# Binding a helical surface of a bacterial carbonic anhydrase

This site on a bacterial carbonic anhydrase mixes exposed hydrophobic side chains with charged residues and open stretches of backbone. An antibody must cover the greasy parts while compensating any polar group that it strips of water.

Target sequence: MSHGKFASLITCMDGRVQNAGNEFMKKTFNVDYVDVITEPGPNKILSENNLNAIVDNIYKRVDVSVFSHGSDVIAVAGHYDCAGNPVNKETQDIQTANAAKLIKAKFPDKKVIGLWIDKDFKTAEIIYTAE

Starting antibody Fv: VH: DVQLQESGPSLVKPSQTLSLTCSVTGDSVTSDAWSWIRKFPGNRLEYMGFVNIKGKTHYNPSLKSRISITRDTSKNQYYLDLNSVTTEDTATYYCANVLLDYWGQGTLVTVSA VL: DIVLTQSPATLSVTPGNSVSLSCRASQSIYSFLHWYQQKSHESPRLLIKYASTRVSGIPSRFSGSGSGTDFTLSINSVETEDFGMYFCQQAQGSRFTFGGGTKLEIK

Co-folded model of the target and the binder:
């Protein structure tokens, strides 16, 4: 009996970013639950646009969030000090935007955004909104 | 393991409602989204629609005025109703999860006078 | 709707030979295409997802390639259990559509 509104968040497995990402999604989109899909540095993984089992599984989990739970908003996040993607914010934002474009291509009727979770591990900001 | 089994009439007259049941075992009907697909003579497949875990439905627009997908959580079943059928609705009907990982065995429904 | 055109409609092959099945989309669907096999009196079986990712348990003689609008399913050294129907399915958005199928039959 899953009542309420869901959003989908693709984010790093890093424990420091989990609260910030979830709270941002709930507050910003007025949703009750956030389906969290993690990999180490998933913005990099998706932006590379490689066909592999990891990418497949990310898309499958997003599919569950969209089709089974009814999520209308999907976010992909980069974050400060990411071991799985050890590059600067400027590079991460490009990767995050490219990942969001690919997600939007799969779900053209959904709102898709890119997030940055900053060095305090509390502040999240939208760095890209896919058209 | 999840198993899906279609049941219902094999023959329906034109203008009637085609009603099918999918019995779900190995999972709760509220734990996933569930769909109906049909295969026409000549092997054309059509995705008919689905119901999500909240009971919200999405239907193929070509069927939207005629199709209804519902659930009964106490029986762990979901249903297809297709109104005002014609001979062109003759097909093998499958239940499946929304992403088509698991399919039922299929049931042939013939629409004829 | 995104139309998927499969060719050829029927493909006759002697076991041991290799074949390629074509699926073309009416617009770019990136890599969001799946391949299914359906043998007589059976349900469809997912073979390849996302154009090229073989599902666990599917023999390595099956492979998929392509992106955008043109996709190929290849079967190297066809075996007798491979005969049947093959369908592509696009998974872009929520309005899933299927190709018309290719029948793989013994020559």
């Amino acid at each position: 009996m899953s009542h309420g509104k869901f959003a989908s968040l693709i984010t790093c497995m890093d424990g420091r970013v989990q609260n910030a990402g979830n709270e941002f999604m709930k507050k910003t989109f007025n949703v009750d639950y956030v389906d969290v899909i993690t990999e180490p540095g998933p913005n990099k993984i998706l932006s590379e646009n490689n066909l592999n089992a990891i990418v497949d599984n990310i898309y499958k989990r997003v599919d569950v969030s969209v089709f089974s739970h009814g999520s209308d908003v999907i976010a992909v996040a980069g974050h400060y000090d990411c071991a799985g993607n050890p590059v600067n914010k400027e590079t991460q934002d490009i990767q995050t935007a490219n990942a969001a474009k690919l997600i939007k291509a799969k779900f053209p009727d959904k709102k898709v955004i890119g997030l940055w979770i900053d060095k305090d591990f509390k502040t999240a900001e939208i760095i890209y909104t896919a058209e | 393991d999840v198993q899906l089994q279609e049941s219902g009439p094999s023959l329906v007259k034109p203008s009637q409602t085609l009603s099918l049941t999918c019995s779900v075992t190995g999972d709760s009907v509220t734990s996933d989204a569930w769909s109906w697909i049909r295969k026409f003579p000549g092997n054309r497949l059509e995705y008919m629609g689905f119901v999500n875990i909240k009971g919200k439905t999405h239907y193929n627009p070509s069927l939207k005025s005629r199709i209804s997908i519902t659930r009964d959580t106490s029986k762990n079943q979901y249903y297809l109703d297709l109104n005002s059928v014609t001979t062109e609705d003759t097909a093998t009907y499958y239940c499946a999860n929304v992403l088509l990982d698991y399919w039922g065995q299929g049931t042939l429904v013939t629409v004829s006078a | 709707d995104i139309v998927l055109t499969q060719s050829p409609a029927t493909l006759s092959v002697t076991p041991g030979n290799s074949v390629s099945l074509s699926c073309r989309a009416s617009q770019s669907i990136y890599s969001f295409l799946h391949w299914y096999q359906q043998k007589s009196h059976e349900s469809p079986r997912l073979l390849i997802k996302y154009a090229s990712t073989r599902v666990s348990g599917i023999p390595s003689r099956f492979s998929g390639s392509g992106s955008g609008t043109d996709f190929t399913l290849s079967i190297n050294s066809v075996e007798t259990e491979d005969f049947g129907m093959y369908f592509c399915q696009q998974a872009q958005g929520s309005r899933f559509t299927f190709g018309g199928g290719t029948k793989l039959e013994i020559k």

All structures and binding effects here are computed, and would need confirming by experiment. The prefixes H: and L: mark the antibody's heavy and light chains, and unprefixed residues belong to the target. Numbering is sequential along each chain.

## Light-chain loops against the helices

The first mutant is L:Thr53Val, in CDR-L2, where threonine touches and hydrogen-bonds to Asp56. With this change, binding is expected to increase relative to the starting design. Valine gives up the bond and rests against Leu51, suggesting that nonpolar contact is worth more here. The change is kept.

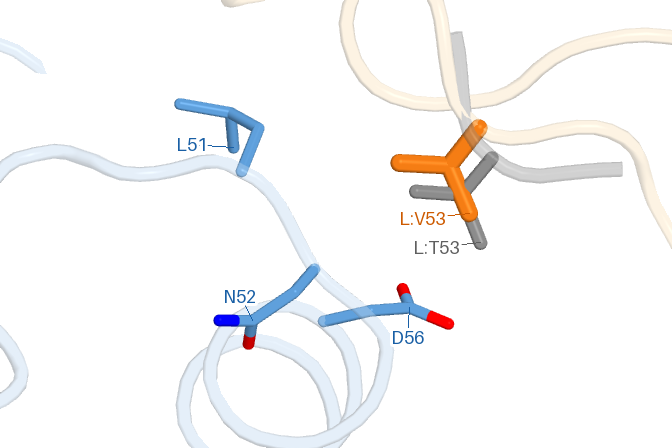
L:Thr53Val near Leu51, Asn52 and Asp56, with the old side chain gray, the new one orange and target residues blue. The close-ups each come from a single predicted structure, whose polar contacts are dashed; the description keeps to bonds found in a majority of the models.

L:Phe32Tyr adds a hydroxyl to a CDR-L1 ring lying against Tyr59, Ala105 and Lys106. If it is introduced, binding is predicted to weaken. Tyrosine retains those contacts and hydrogen-bonds to Tyr59 and the Leu102 backbone, but these bonds may not repay the cost of desolvating the hydroxyl. Phenylalanine stays.

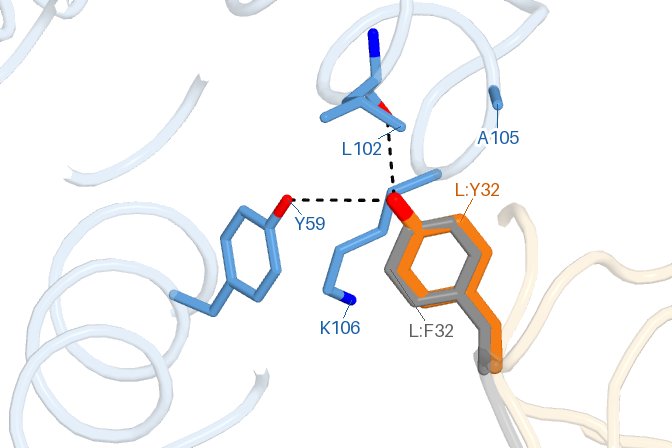
L:Phe32Tyr beside Tyr59, Leu102, Ala105 and Lys106.

L:Tyr30Asp replaces a CDR-L1 ring that rests on Ala105. Computed against the best design so far, the outcome is negative for binding. Aspartate hardly reaches Ala105, and a short, charged group is probably a poor cover for its methyl. Tyrosine stays.

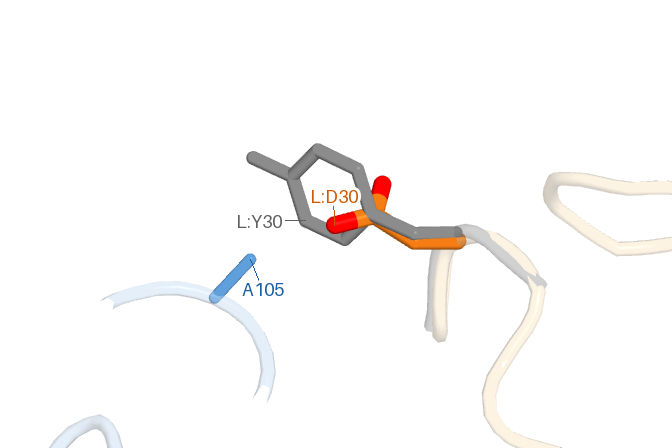
L:Tyr30Asp beside Ala105.

## Backbone contacts in CDR-H2 and CDR-L3

H:Lys54Asn alters a CDR-H2 residue that hydrogen-bonds to the Gly4 backbone. The bottom line is improved predicted binding. Asparagine bonds to the backbone of both His3 and Gly4 and lies against His3, while H:Ile53 gains contact with Phe6. A compact amide seems to fit the target's N-terminal segment better than a long, flexible lysine. The change is carried forward.

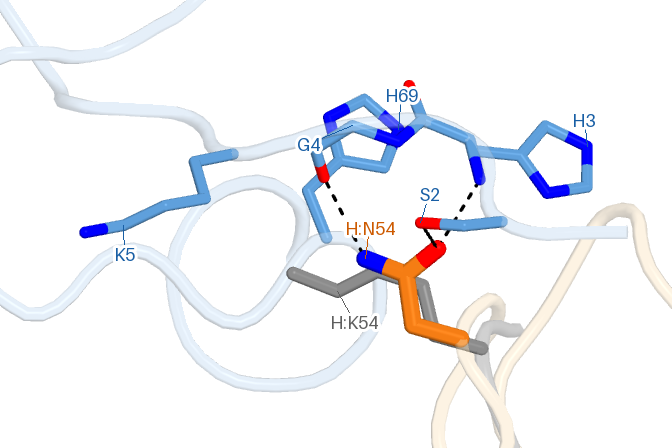
H:Lys54Asn near Ser2, His3, Gly4 and His69.

L:Gly93Asn adds a side chain where the CDR-L3 backbone hydrogen-bonds to that of Lys106. In this mutant, binding is expected to fall sharply below the best design so far. The bond disappears, asparagine only grazes Lys106, and L:Gln92 loses contact with Lys106 and Pro108. Glycine probably permits a close approach or a loop shape that asparagine cannot match, and it stays.

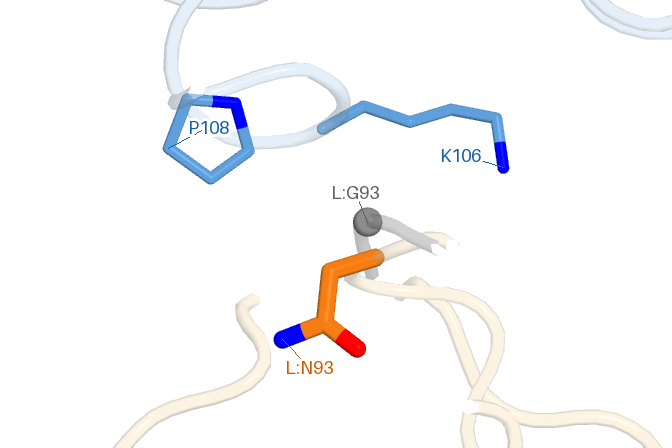
L:Gly93Asn near Lys106 and Pro108.

## The surface from Leu51 to Pro108

The next mutant combines L:Ser31Phe, L:Phe32Tyr and L:Gln92Ile. Beforehand, serine just brushes Leu51, and phenylalanine meets Tyr59, Ala105 and Lys106. Glutamine bonds to the Ala105 backbone and touches Lys106 and Pro108. If all three changes are introduced, binding is predicted to improve.

L:Phe31 spreads over Asn49, Leu51 and Tyr59, L:Tyr32 again bonds to Tyr59 and the Leu102 backbone, and L:Ile92 sits on Pro108. Added nonpolar contact is a plausible reason, although no single change can take the credit. L:Phe32Tyr was unfavorable alone, so it may either depend on its new neighbors or be a cost that they outweigh. All three are kept.

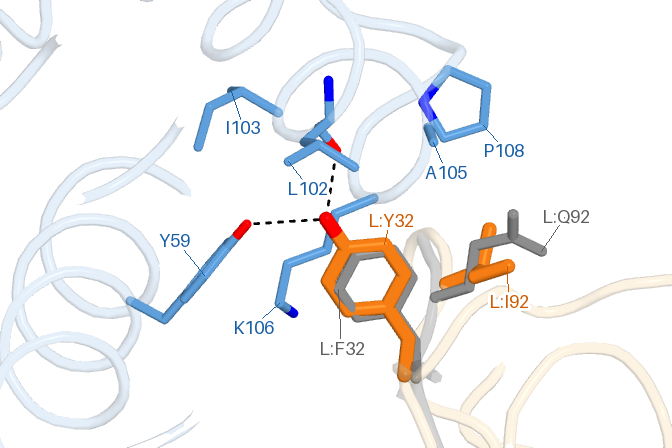
L:Phe32Tyr and L:Gln92Ile among Tyr59, Leu102, Ala105, Lys106 and Pro108.

L:Phe31Val replaces the ring spanning Asn49, Leu51 and Tyr59. Against the best design so far, the computed effect on binding is negative. Valine reaches only Leu51, which suggests that the breadth of the ring matters as well as its hydrophobicity. Phenylalanine is retained.

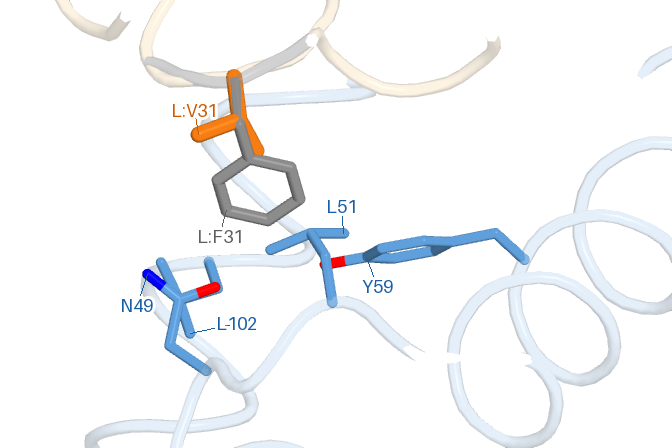
L:Phe31Val near Asn49, Leu51 and Tyr59.

L:Ile92Phe makes the residue on Pro108 aromatic. The predicted verdict is much poorer binding. The ring settles on Ala105 and Lys106 instead, while L:Tyr32 loses its bond to Tyr59, L:Phe31 leaves Asn49 and H:Asn52 leaves Ser68. The extra bulk may shift the whole antibody, and the change is dropped.

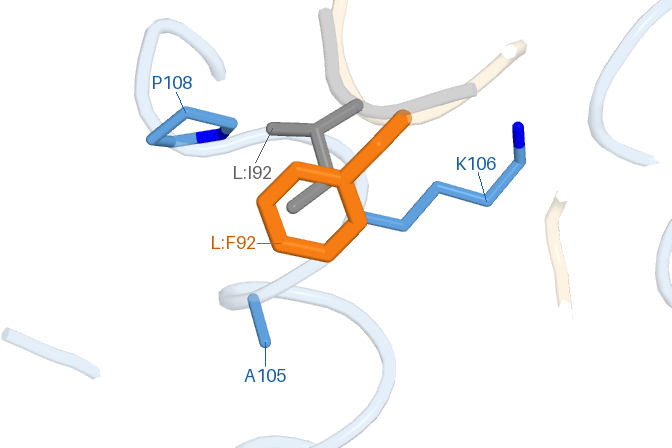
L:Ile92Phe beside Ala105, Lys106 and Pro108.

L:Ile92Asn puts an amide in place of the same Pro108 contact. With asparagine there, binding is expected to decrease relative to the best design so far. It bonds to the Ala105 backbone and touches Lys106, but this apparently does not make up for leaving the proline ring. Isoleucine stays.

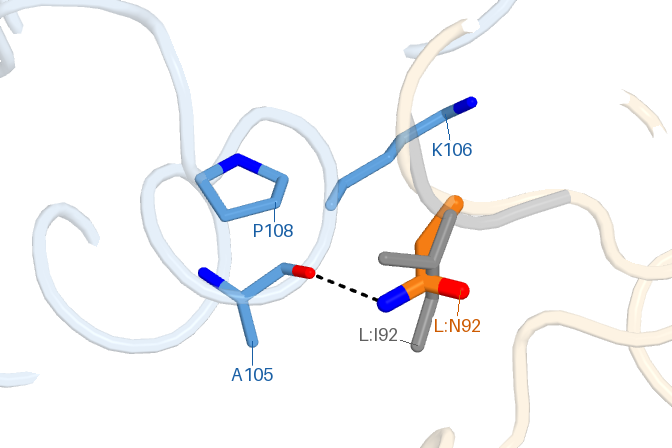
L:Ile92Asn beside Ala105, Lys106 and Pro108.

## Along the helix bearing Asp63 and Phe67

H:Leu99Met, L:Ile92Leu and L:Phe96Asn come together. The CDR-H3 leucine touches Asp63 and Phe67, while in CDR-L3 the isoleucine meets Pro108 and the phenylalanine meets Phe67. If these changes are made, binding is predicted to weaken greatly. Methionine keeps Asp63 but trades Phe67 for Val64, L:Leu92 moves to Lys106, and asparagine finds no stable partner. Reduced cover of Phe67 and Pro108 is a likely cause, though the effects cannot be separated. None is kept.

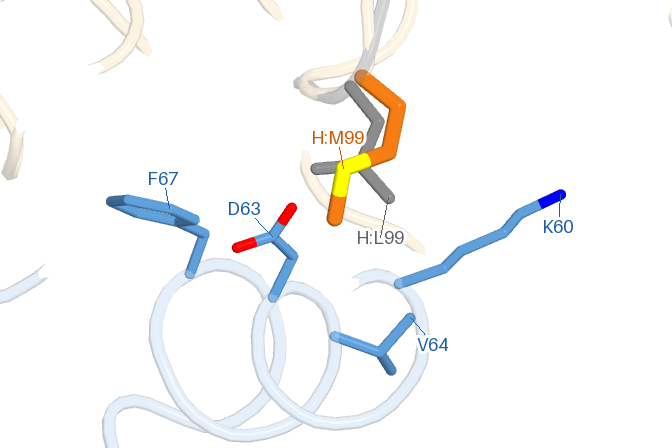
H:Leu99Met among Lys60, Asp63, Val64 and Phe67.

Another mutant joins H:Asn52Val, L:Tyr30Thr and L:Tyr50Trp. H:Asn52, in CDR-H2, touches Ser68, and L:Tyr30 covers Leu102 and Ala105. L:Tyr50, in CDR-L2, lies against Asp56, Tyr59 and Lys106 and hydrogen-bonds to Asp63. Compared with the best design so far, the computed outcome is strongly negative for binding. The antibody cannot be placed reliably on the target, so no contacts are available to explain the result. The set is discarded.

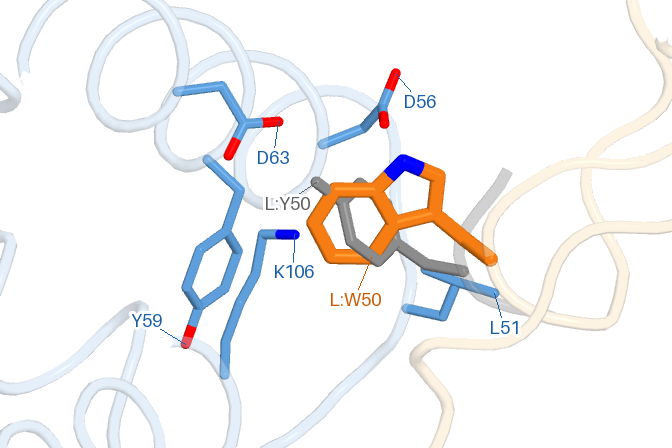
L:Tyr50Trp with Asp56, Tyr59, Asp63 and Lys106.

L:Ser94Trp enlarges a CDR-L3 residue that only skims Phe67. On balance, predicted binding is essentially unaffected. Tryptophan leans on Phe67, but the backbone of L:Ala91 loses its hydrogen bond to Lys106, so gain and loss may cancel. Serine stays.

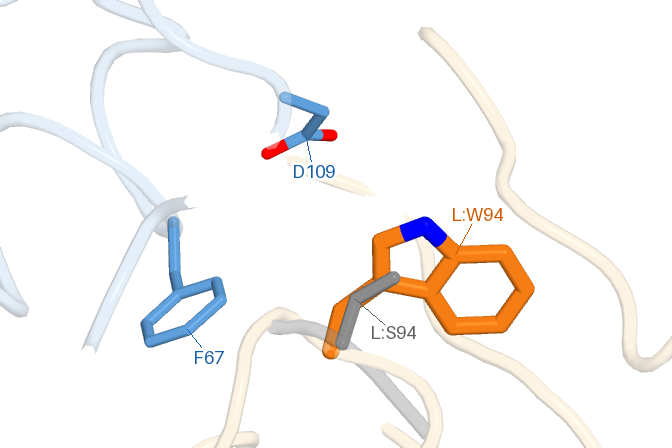
L:Ser94Trp near Phe67 and Asp109.

L:Phe96Tyr adds a hydroxyl to the ring that meets Phe67. For this mutant, binding is expected to stay about level with the best design so far. The ring contact persists and H:Leu99 picks up Lys60, but the hydroxyl seems to contribute little. The change is not adopted.

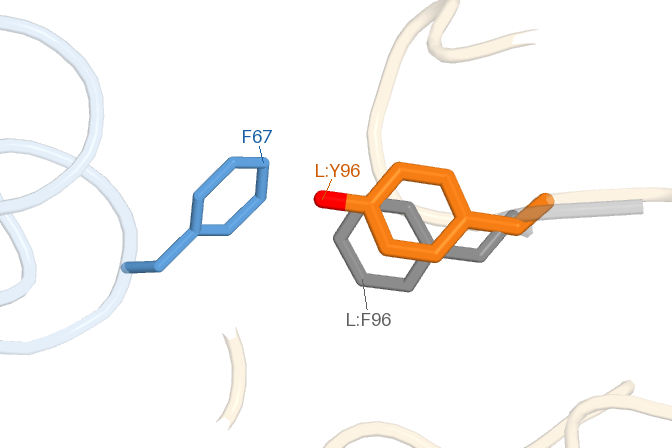
L:Phe96Tyr beside Phe67.

## CDR-L1 and CDR-L3 around Tyr59 and Lys106

L:Phe31Asp, L:Tyr32Phe and L:Gly93Ser are made together. L:Phe31 covers Asn49, Leu51 and Tyr59. L:Tyr32 touches Tyr59, Ala105 and Lys106 and bonds to Tyr59 and the Leu102 backbone, while L:Gly93 pairs with the Lys106 backbone. If this set is introduced, binding is predicted to weaken greatly.

Aspartate retains only Leu51, L:Phe32 retains only Ala105 and Lys106, and serine makes no lasting contact. The loss is consistent with the earlier single changes at L:Phe31 and L:Gly93, though it cannot be assigned to either. The set is rejected.

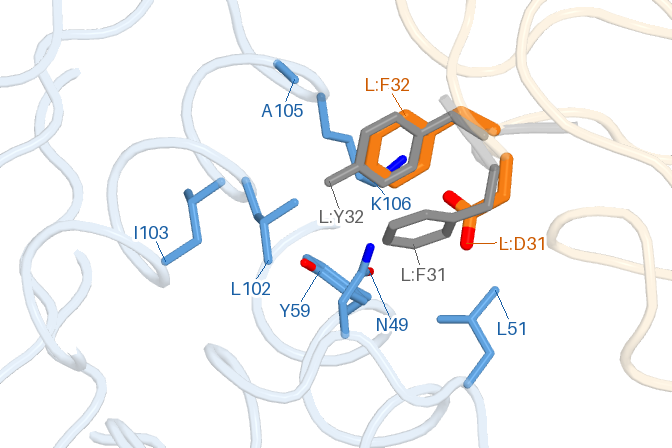
L:Tyr32Phe and L:Phe31Asp among Asn49, Leu51, Tyr59, Ala105 and Lys106.

## The interface as a whole

The best design overall carries H:Lys54Asn, L:Ser31Phe, L:Phe32Tyr, L:Thr53Val and L:Gln92Ile, and is predicted to bind far better than the start.

Its sequence: VH: DVQLQESGPSLVKPSQTLSLTCSVTGDSVTSDAWSWIRKFPGNRLEYMGFVNINGKTHYNPSLKSRISITRDTSKNQYYLDLNSVTTEDTATYYCANVLLDYWGQGTLVTVSA VL: DIVLTQSPATLSVTPGNSVSLSCRASQSIYFYLHWYQQKSHESPRLLIKYASVRVSGIPSRFSGSGSGTDFTLSINSVETEDFGMYFCQQAIGSRFTFGGGTKLEIK

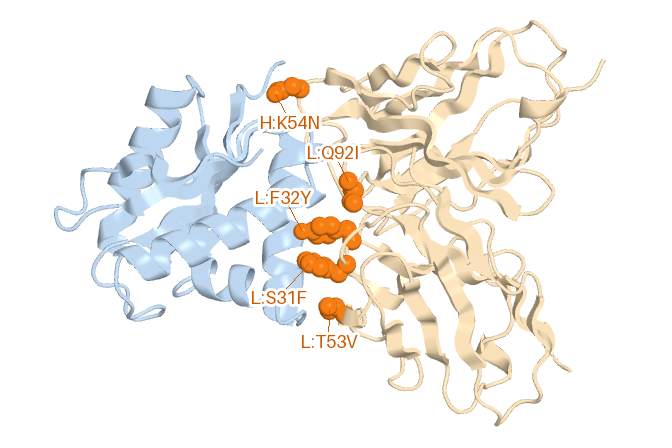
The final complex, with the target pale blue, the antibody pale orange and side chains that differ from the start as orange spheres.

The predictions favor nonpolar side chains of well-matched shape: a broad ring at L:31 over Leu51 and Tyr59, valine at L:53 beside Leu51, tyrosine at L:30 over Ala105, and isoleucine at L:92 on Pro108. Phe67 is covered by H:Phe50, H:Val98, H:Leu99 and a ring at L:96, where phenylalanine and tyrosine serve about equally.

Among polar contacts, they favor bonds to the target's backbone, with a short amide at H:54 for His3 and Gly4 and glycine at L:93 for Lys106. L:Tyr50 bonds to Asp63 in the model but is never varied alone, and L:Tyr32 appears in an improvement only alongside other changes.

The predictions argue against adding a side chain at L:93, shrinking the rings at L:30 or L:31, and placing phenylalanine or asparagine at L:92. On this surface, a new hydrogen bond does not by itself ensure better predicted binding, especially when nonpolar contact is given up to make it.